Nanobody design against riboflavin kinase

Target, a riboflavin kinase from Protostomia (possibly one domain): MFGPGLPHFAVGQIVKGFGRGSKDLGIPTANYPLEVVKSLPNEIATGIYYGWASVDRGNVYKMVMSIGWNPFYKNVHKSMETHIMHKYDRDLYGSELRVAVLAYLRPEKDFASLEDMIKEIKNDIEIAEESLDRPEYAAYRTHYFFCQENSSD

Starting nanobody: QVQLQESGGGLVQAGGSLRLSCAASGRTFELHVMGWYRQAPGKERELVATILPRGSTYYADSVRGRFTIARDNAKNTVYLQMNSLNPEDTAVYYCNAQMLKGFRVSDYQYWGQGTQVTVSS

Modelled complex:
């Protein structure tokens, strides 16, 4: 069973994020512009989520997403920062990102150290990787959303 | 809770250099994205540079190649080395800190009181 506002599907161009985030931790994110984020249902709380993502209608990979308050528009607009569990060998800015947000993982939390934060992020990734193999979630990897223009290339 | 105190501002001739320092107090400095902003009279505060916990940096186009941000986690201090200064760099410079919350940056911002940099021609 899916939580409030889930599953949520979004498509848009990857933009340079707010110049911050987990990039130098080895866990880069692909970020949506504000107009895509505004389509989030109000029922979707801030927190850590998981689901599926594709870039430029390529292969569909597992992803972990942070949904939080936008640091420049706090308590007004949220942000969607996606970590795709695939290493791309190119810059993705300007590419099309499609996501299916399926499940809530945990609330945001504060950390006592950088080491503890990295450990928690890696745990999030492990949980997402394992959970997305469950049949109800795995079915979304081949959802029509990811294949909408398969005949007219 | 984080408190920030800037130092190193002052009057300098065009073409000169200054080094700003920002001492942070409080816990978890290593978890913060540190940054420098500036505000000239009658203008909005603008981002100058940021540095992530492991040293990745970002610079505004207007300071390209002239400014260098660095951090010393052992001293809970962030620095801004400003070279080739020109009168357009005249502003109050503010230190900023935002805590990492996993993949994203916290919406809470900590600010210093600012330090004046004045570049004369």
């Amino acid at each position: 069973m899916f939580g409030p506002g889930l599953p949520h599907f979004a498509v848009g161009q990857i933009v340079k994020g707010f110049g911050r985030g987990s990039k130098d931790l080895g866990i880069p994110t692909a970020n949506y512009p504000l107009e895509v984020v505004k389509s989030l249902p109000n029922e979707i709380a801030t927190g850590i989520y998981y689901g599926w993502a594709s870039v430029d209608r390529g292969n569909v990979y597992k992803m972990v997403m942070s949904i939080g308050w936008n640091p420049f528009y706090k308590n007004v607009h949220k942000s969607m920062e996606t970590h795709i569990m695939h290493k791309y060998d190119r810059d993705l800015y300007g590419s099309e990102l499609r996501v299916a947000v399926l499940a809530y993982l945990r609330p945001e939390k504060d950390f006592a150290s950088l080491e503890d934060m990295i450990k928690e992020i890696k745990n999030d990734i492990e949980i997402a990787e394992e959970s997305l193999d469950r049949p109800e979630y795995a079915a979304y990897r081949t959802h029509y959303f990811f294949c909408q223009e398969n005949s007219s290339d | 809770q984080v408190q920030l105190q800037e130092s190193g501002g002052g009057l300098v001739q065009a073409g000169g250099s200054l080094r700003l320092s920002c001492a942070a107090s409080g816990r978890t400095f290593e978890l913060h994205v540190m940054g420098w902003y500036r505000q000239a009279p009658g203008k909005e505060r603008e981002l100058v540079a940021t540095i992530l916990p492991r040293g990745s940096t970002y610079y505004a186009d207007s300071v390209r190649g002239r400014f260098t941000i660095a951090r010393d986690n052992a001293k809970n201090t962030v620095y801004l080395q400003m070279n080739s200064l020109n009168p357009e760099d005249t502003a109050v410079y503010y230190c900023n800190a935002q805590m990492l919350k996993g993949f994203r940056v916290s919406d809470y911002q900590y600010w210093g009181q600012g330090t004046q940099v004045t570049v004369s021609s």

Numbering runs sequentially along each chain, with no antibody scheme. The site comprised target helix residues around Asp24 and Leu114, strand residues including Val64, Ser66 and Glu81, and loops carrying Ile27, Glu108 and Asp110. The nanobody's CDR1 lay against Leu114, CDR2 against Asp24, and CDR3 reached the strands. All structures and outcomes were computed, with nothing measured by experiment.

With Glu30→Phe, Leu52→Tyr and Arg104→Glu in place, predicted binding was far weaker than for the starting design. No reliable pose emerged. Binder Arg104 had formed a salt bridge with target Glu108 and lain against Glu81, so a glutamate there may have been repelled.

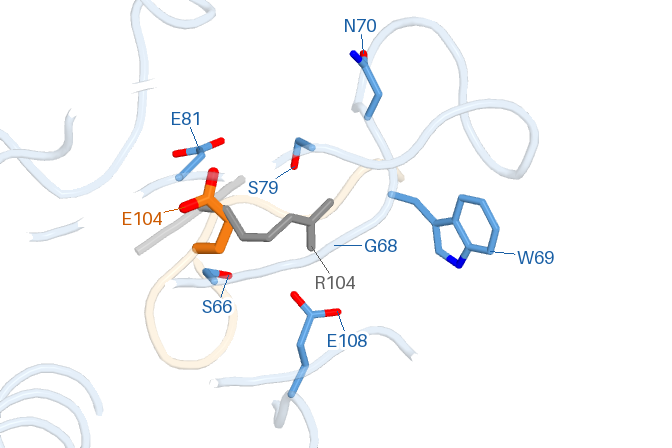
Arg104→Glu overlaid on the earlier pose near target Glu81 and Glu108, with the old side chain gray, the new one orange and target residues blue. Here and below, any dashes link polar atoms that lie close in one sampled model; the text goes by what most predictions agree on, which may be fewer bonds.

With Leu52→Arg, Gly102→Tyr and Phe103→Tyr, the modelled association deteriorated sharply, and the binder's placement became uncertain. Binder Phe103 had rested among target Ile27, Val64, His83 and Ile121, a largely nonpolar setting that might not accommodate a hydroxyl. Tyrosine also added considerable bulk at binder position 102.

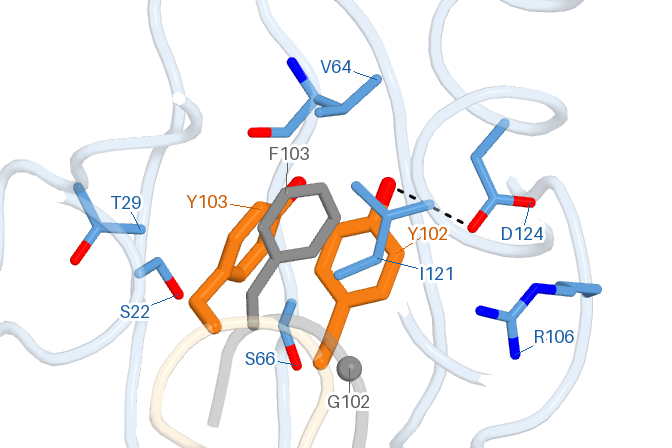
Phe103→Tyr and Gly102→Tyr with target Ser22, Val64 and Ile121.

The Leu31→Phe, Gly102→Asp and Val105→Asp variant greatly reduced predicted binding. Binder Leu31 had fitted against target Phe111, Ser113, Leu114 and Met117, while Gly102 grazed Phe111, Met117 and Ile121. Charge beside these greasy side chains could be costly, though the model gave no dependable pose to check.

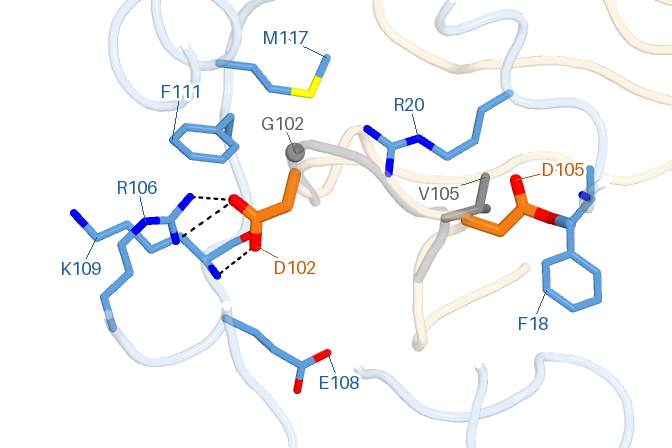
Gly102→Asp and Val105→Asp with target Phe18, Phe111 and Met117.

After Glu30→Ser, Arg54→Gly and Gly102→Asp, computed binding fell steeply, again without a settled pose. Binder Glu30 had hydrogen-bonded to the backbone of target Leu114, and Arg54 had lain along target Asp24 and Leu25. The shorter replacements probably could not cover those surfaces.

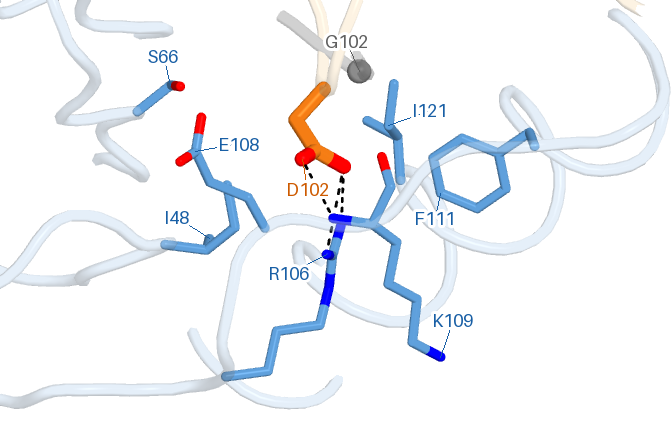
Gly102→Asp with target Glu108, Phe111 and Ile121.

With Leu31→Thr, Met99→Lys and Arg104→Tyr in place, binding was predicted to be much weaker than for the starting design. The new contacts were unresolved. Binder Met99 had made no lasting contact, so the likelier causes were the smaller nonpolar surface at 31 and the missing charge at 104.

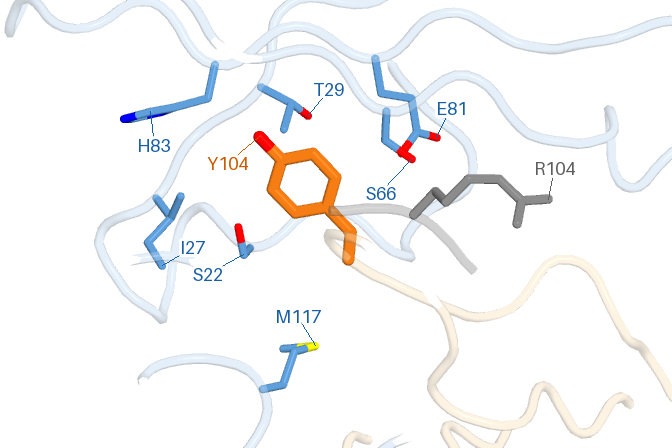
Arg104→Tyr with target Ser66, Glu81 and His83.

With Glu30→Ala, Leu31→Met and Arg104→Gly, the computed association worsened greatly, and no trustworthy pose was found. Methionine kept binder position 31 hydrophobic, but the other swaps removed the side chains that bonded to target Leu114 and Glu108. The starting design remained the best so far.

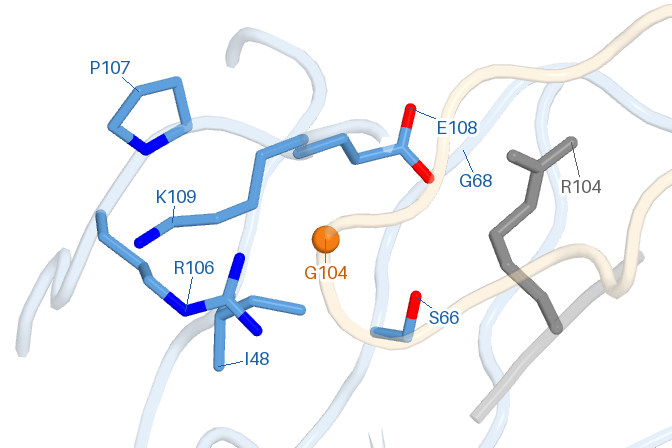
Arg104→Gly overlaid on the earlier pose near target Ser66, Gly68 and Glu108.

The Thr28→Ile, Leu52→Tyr and Phe103→Leu variant improved predicted binding and became the best design so far. Binder Ile28 settled against target Ala112, which threonine had only brushed. Tyr52 kept leucine's contacts with target Gly21 and Asp24 and extended to Arg20. Leu103 stayed by target Val64, His83 and Ile121, trading Ile27 for Thr29 and Ser66, which suggested that this pocket did not require a ring.

Elsewhere, binder Arg27 gained a salt bridge to target Asp110 and the backbone of binder Ser56 bonded to target Asp24, while binder Arg104 left target Ser66. No swap could be credited alone, but Tyr52 was evidently tolerable here despite its presence in the first variant. All three swaps were carried forward.

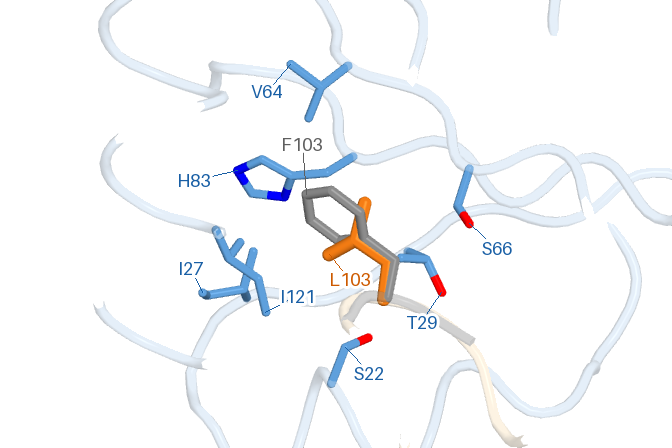
Phe103→Leu with target Ile27, Thr29, Val64, His83 and Ile121.

After Pro53→Tyr, Arg54→Met and Leu103→Thr, modelled binding dropped far below that of the best design so far, and the pose was in doubt. Binder Pro53 had touched target Leu114, and Arg54 had donated a hydrogen bond to the backbone of target Leu25, which methionine's side chain cannot do. Threonine may also have underfilled leucine's pocket.

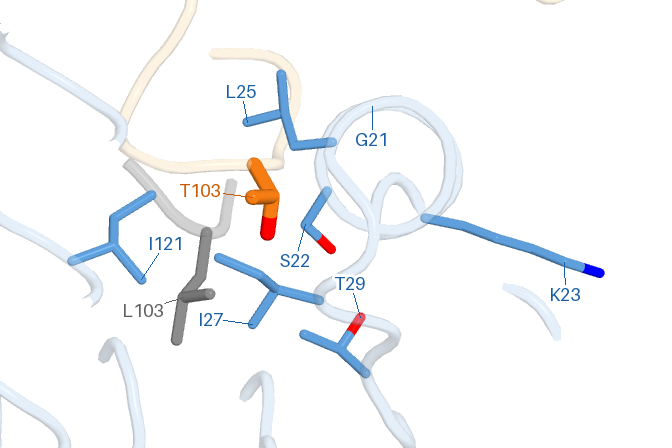
Leu103→Thr overlaid on the earlier pose near target Ile27, Thr29 and Ile121.

With Arg27→Asn, Ile28→Val and Ser106→Trp in place, predicted binding was far weaker than for the best design so far. Binder Asn27 lost arginine's salt bridge to target Asp110, and the shorter Val28 only skimmed target Ala112. Trp106, like serine, found no steady partner. These modest losses did not obviously explain so large a drop.

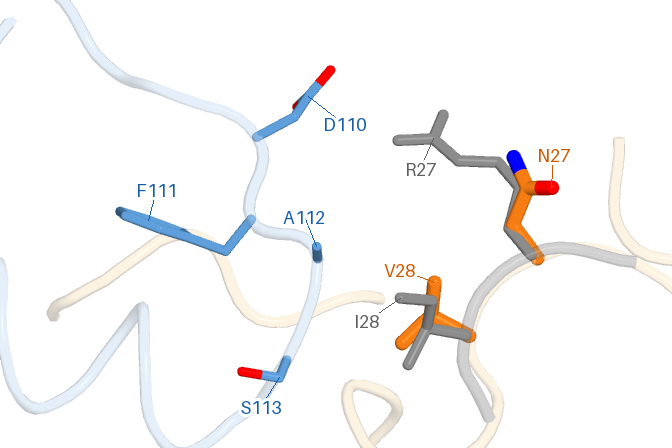
Ile28→Val and Arg27→Asn with target Asp110, Phe111 and Ala112.

With Pro53→Phe, Lys101→Asn and Val105→Ile, the modelled association deteriorated severely, leaving no reliable pose. Binder Lys101 had been loosely near target Glu108 and Asp110, and Val105 against target Phe18. Losing a positive charge might have mattered, as might replacing the binder's compact, rigid Pro53 with an aromatic residue.

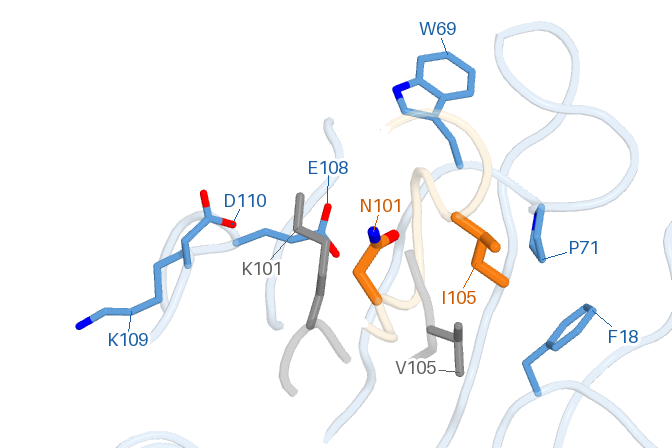
Lys101→Asn and Val105→Ile overlaid on the earlier pose near target Phe18, Glu108 and Asp110.

The Arg54→Gln, Ser56→Leu and Gly102→Tyr variant cut predicted binding sharply and could not be placed with confidence. Binder Ser56 had hydrogen-bonded to target Asp24 through both backbone and side chain, and leucine lacks the necessary hydroxyl. Glutamine removed a positive charge beside the same aspartate, and tyrosine possibly crowded binder position 102.

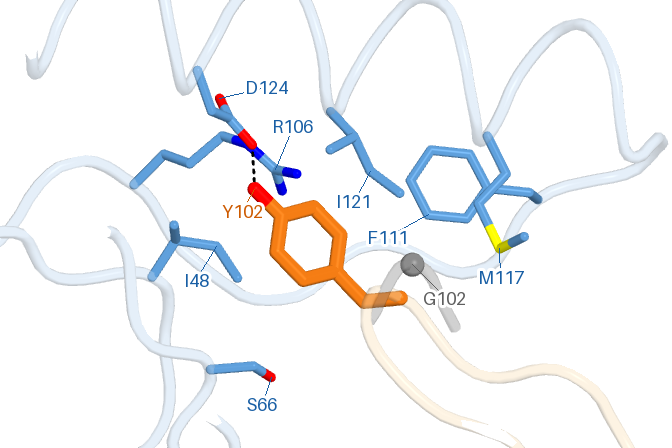
Gly102→Tyr with target Phe111, Met117 and Ile121.

After Ile28→Phe, Arg54→Tyr and Asp107→Lys, computed binding moved far downward. The pose was too uncertain to show why. Rings had replaced the binder side chains fitted against target Ala112 and against Asp24 and Leu25, whereas binder Asp107 had only grazed target Trp69 and Asn70.

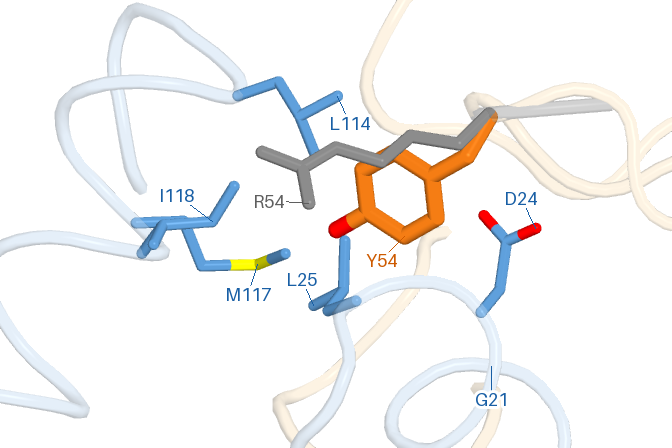
Arg54→Tyr overlaid on the earlier pose near target Asp24, Leu25 and Leu114.

With Ser56→Thr, Met99→Leu and Tyr108→Glu in place, predicted binding was stronger than for the best design so far, and all three swaps were kept. Binder Thr56 preserved serine's hydrogen bonds to target Asp24, and the backbone of binder Gly55 now joined in. Threonine's branched side chain may have steadied this turn, although the swaps were not tested separately. Binder positions 99 and 108 made no lasting target contact before or after. The gain came even though binder Leu103 left target Ser66 and binder Arg27 lost its bridge to target Asp110, suggesting that this bridge was dispensable.

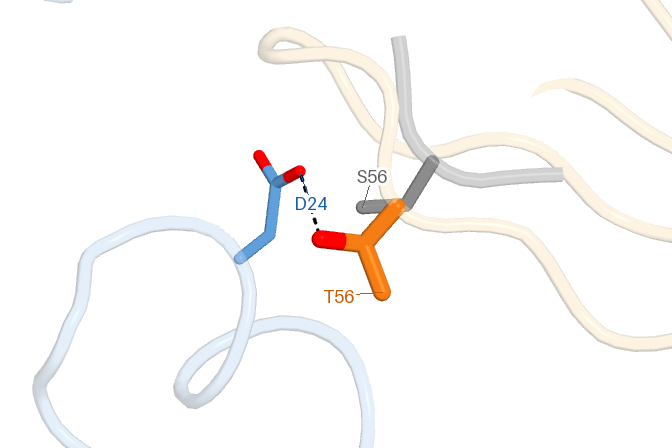
Ser56→Thr with target Asp24.

With Tyr58→His, Lys101→Tyr and Arg104→Val, the predicted association became far poorer and had no dependable pose. Binder Tyr58 had leaned on target Arg20. Lys101 and Arg104 had formed salt bridges with target Asp110 and Glu108, respectively, and Arg104 also bonded to the backbone of target Trp69. Neutralizing both charges beside this acidic loop was a plausible cause.

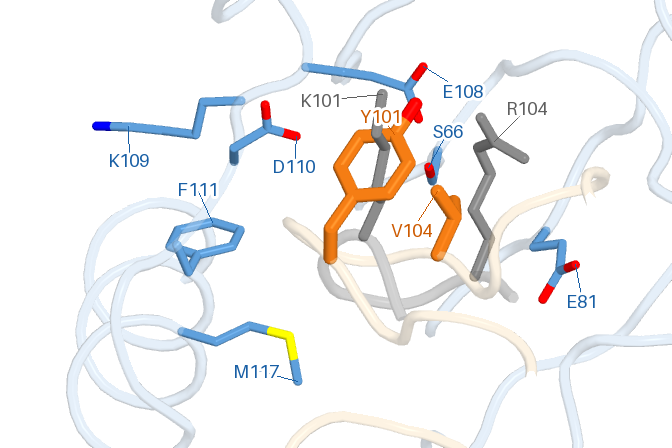
Arg104→Val and Lys101→Tyr overlaid on the earlier pose near target Glu81, Glu108 and Asp110.

The Leu31→Arg, Arg54→Lys and Leu100→Gly variant greatly reduced modelled binding, with the pose left unresolved. Lysine retained the charge near target Asp24, but binder Leu31 and Leu100 had both pressed on target Met117. Putting a charge at one position and removing the side chain at the other probably undermined that hydrophobic contact.

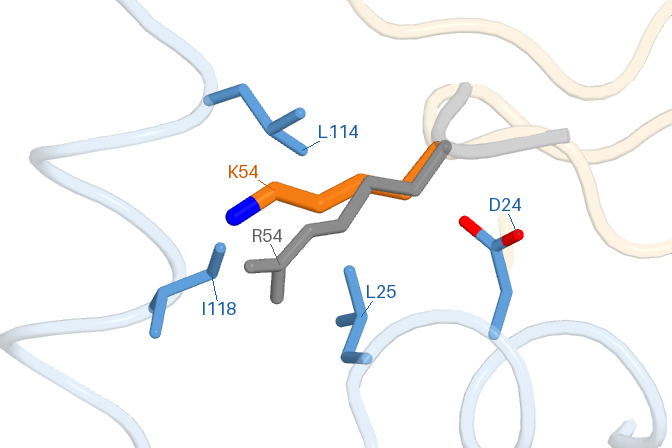
Arg54→Lys overlaid on the earlier pose near target Asp24 and Leu25.

The best design overall carried Thr28→Ile, Leu52→Tyr, Ser56→Thr, Met99→Leu, Phe103→Leu and Tyr108→Glu. It was predicted to bind far better than the start, with moderate confidence in its interface.

Final nanobody: QVQLQESGGGLVQAGGSLRLSCAASGRIFELHVMGWYRQAPGKERELVATIYPRGTTYYADSVRGRFTIARDNAKNTVYLQMNSLNPEDTAVYYCNAQLLKGLRVSDEQYWGQGTQVTVSS

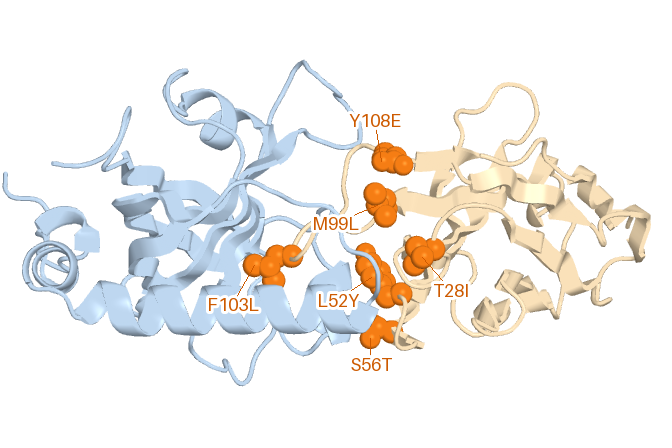
The final complex, with the target pale blue, the binder pale orange and side chains that differ from the start as orange spheres.

Because swaps always came in groups, preferences at single positions remained inferences. The predictions favored hydrophobic side chains at binder positions 31, 53 and 100 against target Leu114 or Met117, with Glu30 bonding to the Leu114 backbone, and leucine at 103 beside target Ile27, Thr29 and Ile121. Around target Asp24, they favored backbone hydrogen bonds from binder residues 54 to 56, arginine at 54 and a small hydroxyl side chain at 56, with Tyr52 and Tyr58 covering target Arg20. Target Asp110 and Glu108 were best met by positive charges at binder 101 and 104. The changes to avoid, on these predictions, were bulk or charge at binder Gly102, aromatic rings at 53, loss of the CDR3 positive charges, and replacement of Glu30, Leu31 or Arg54.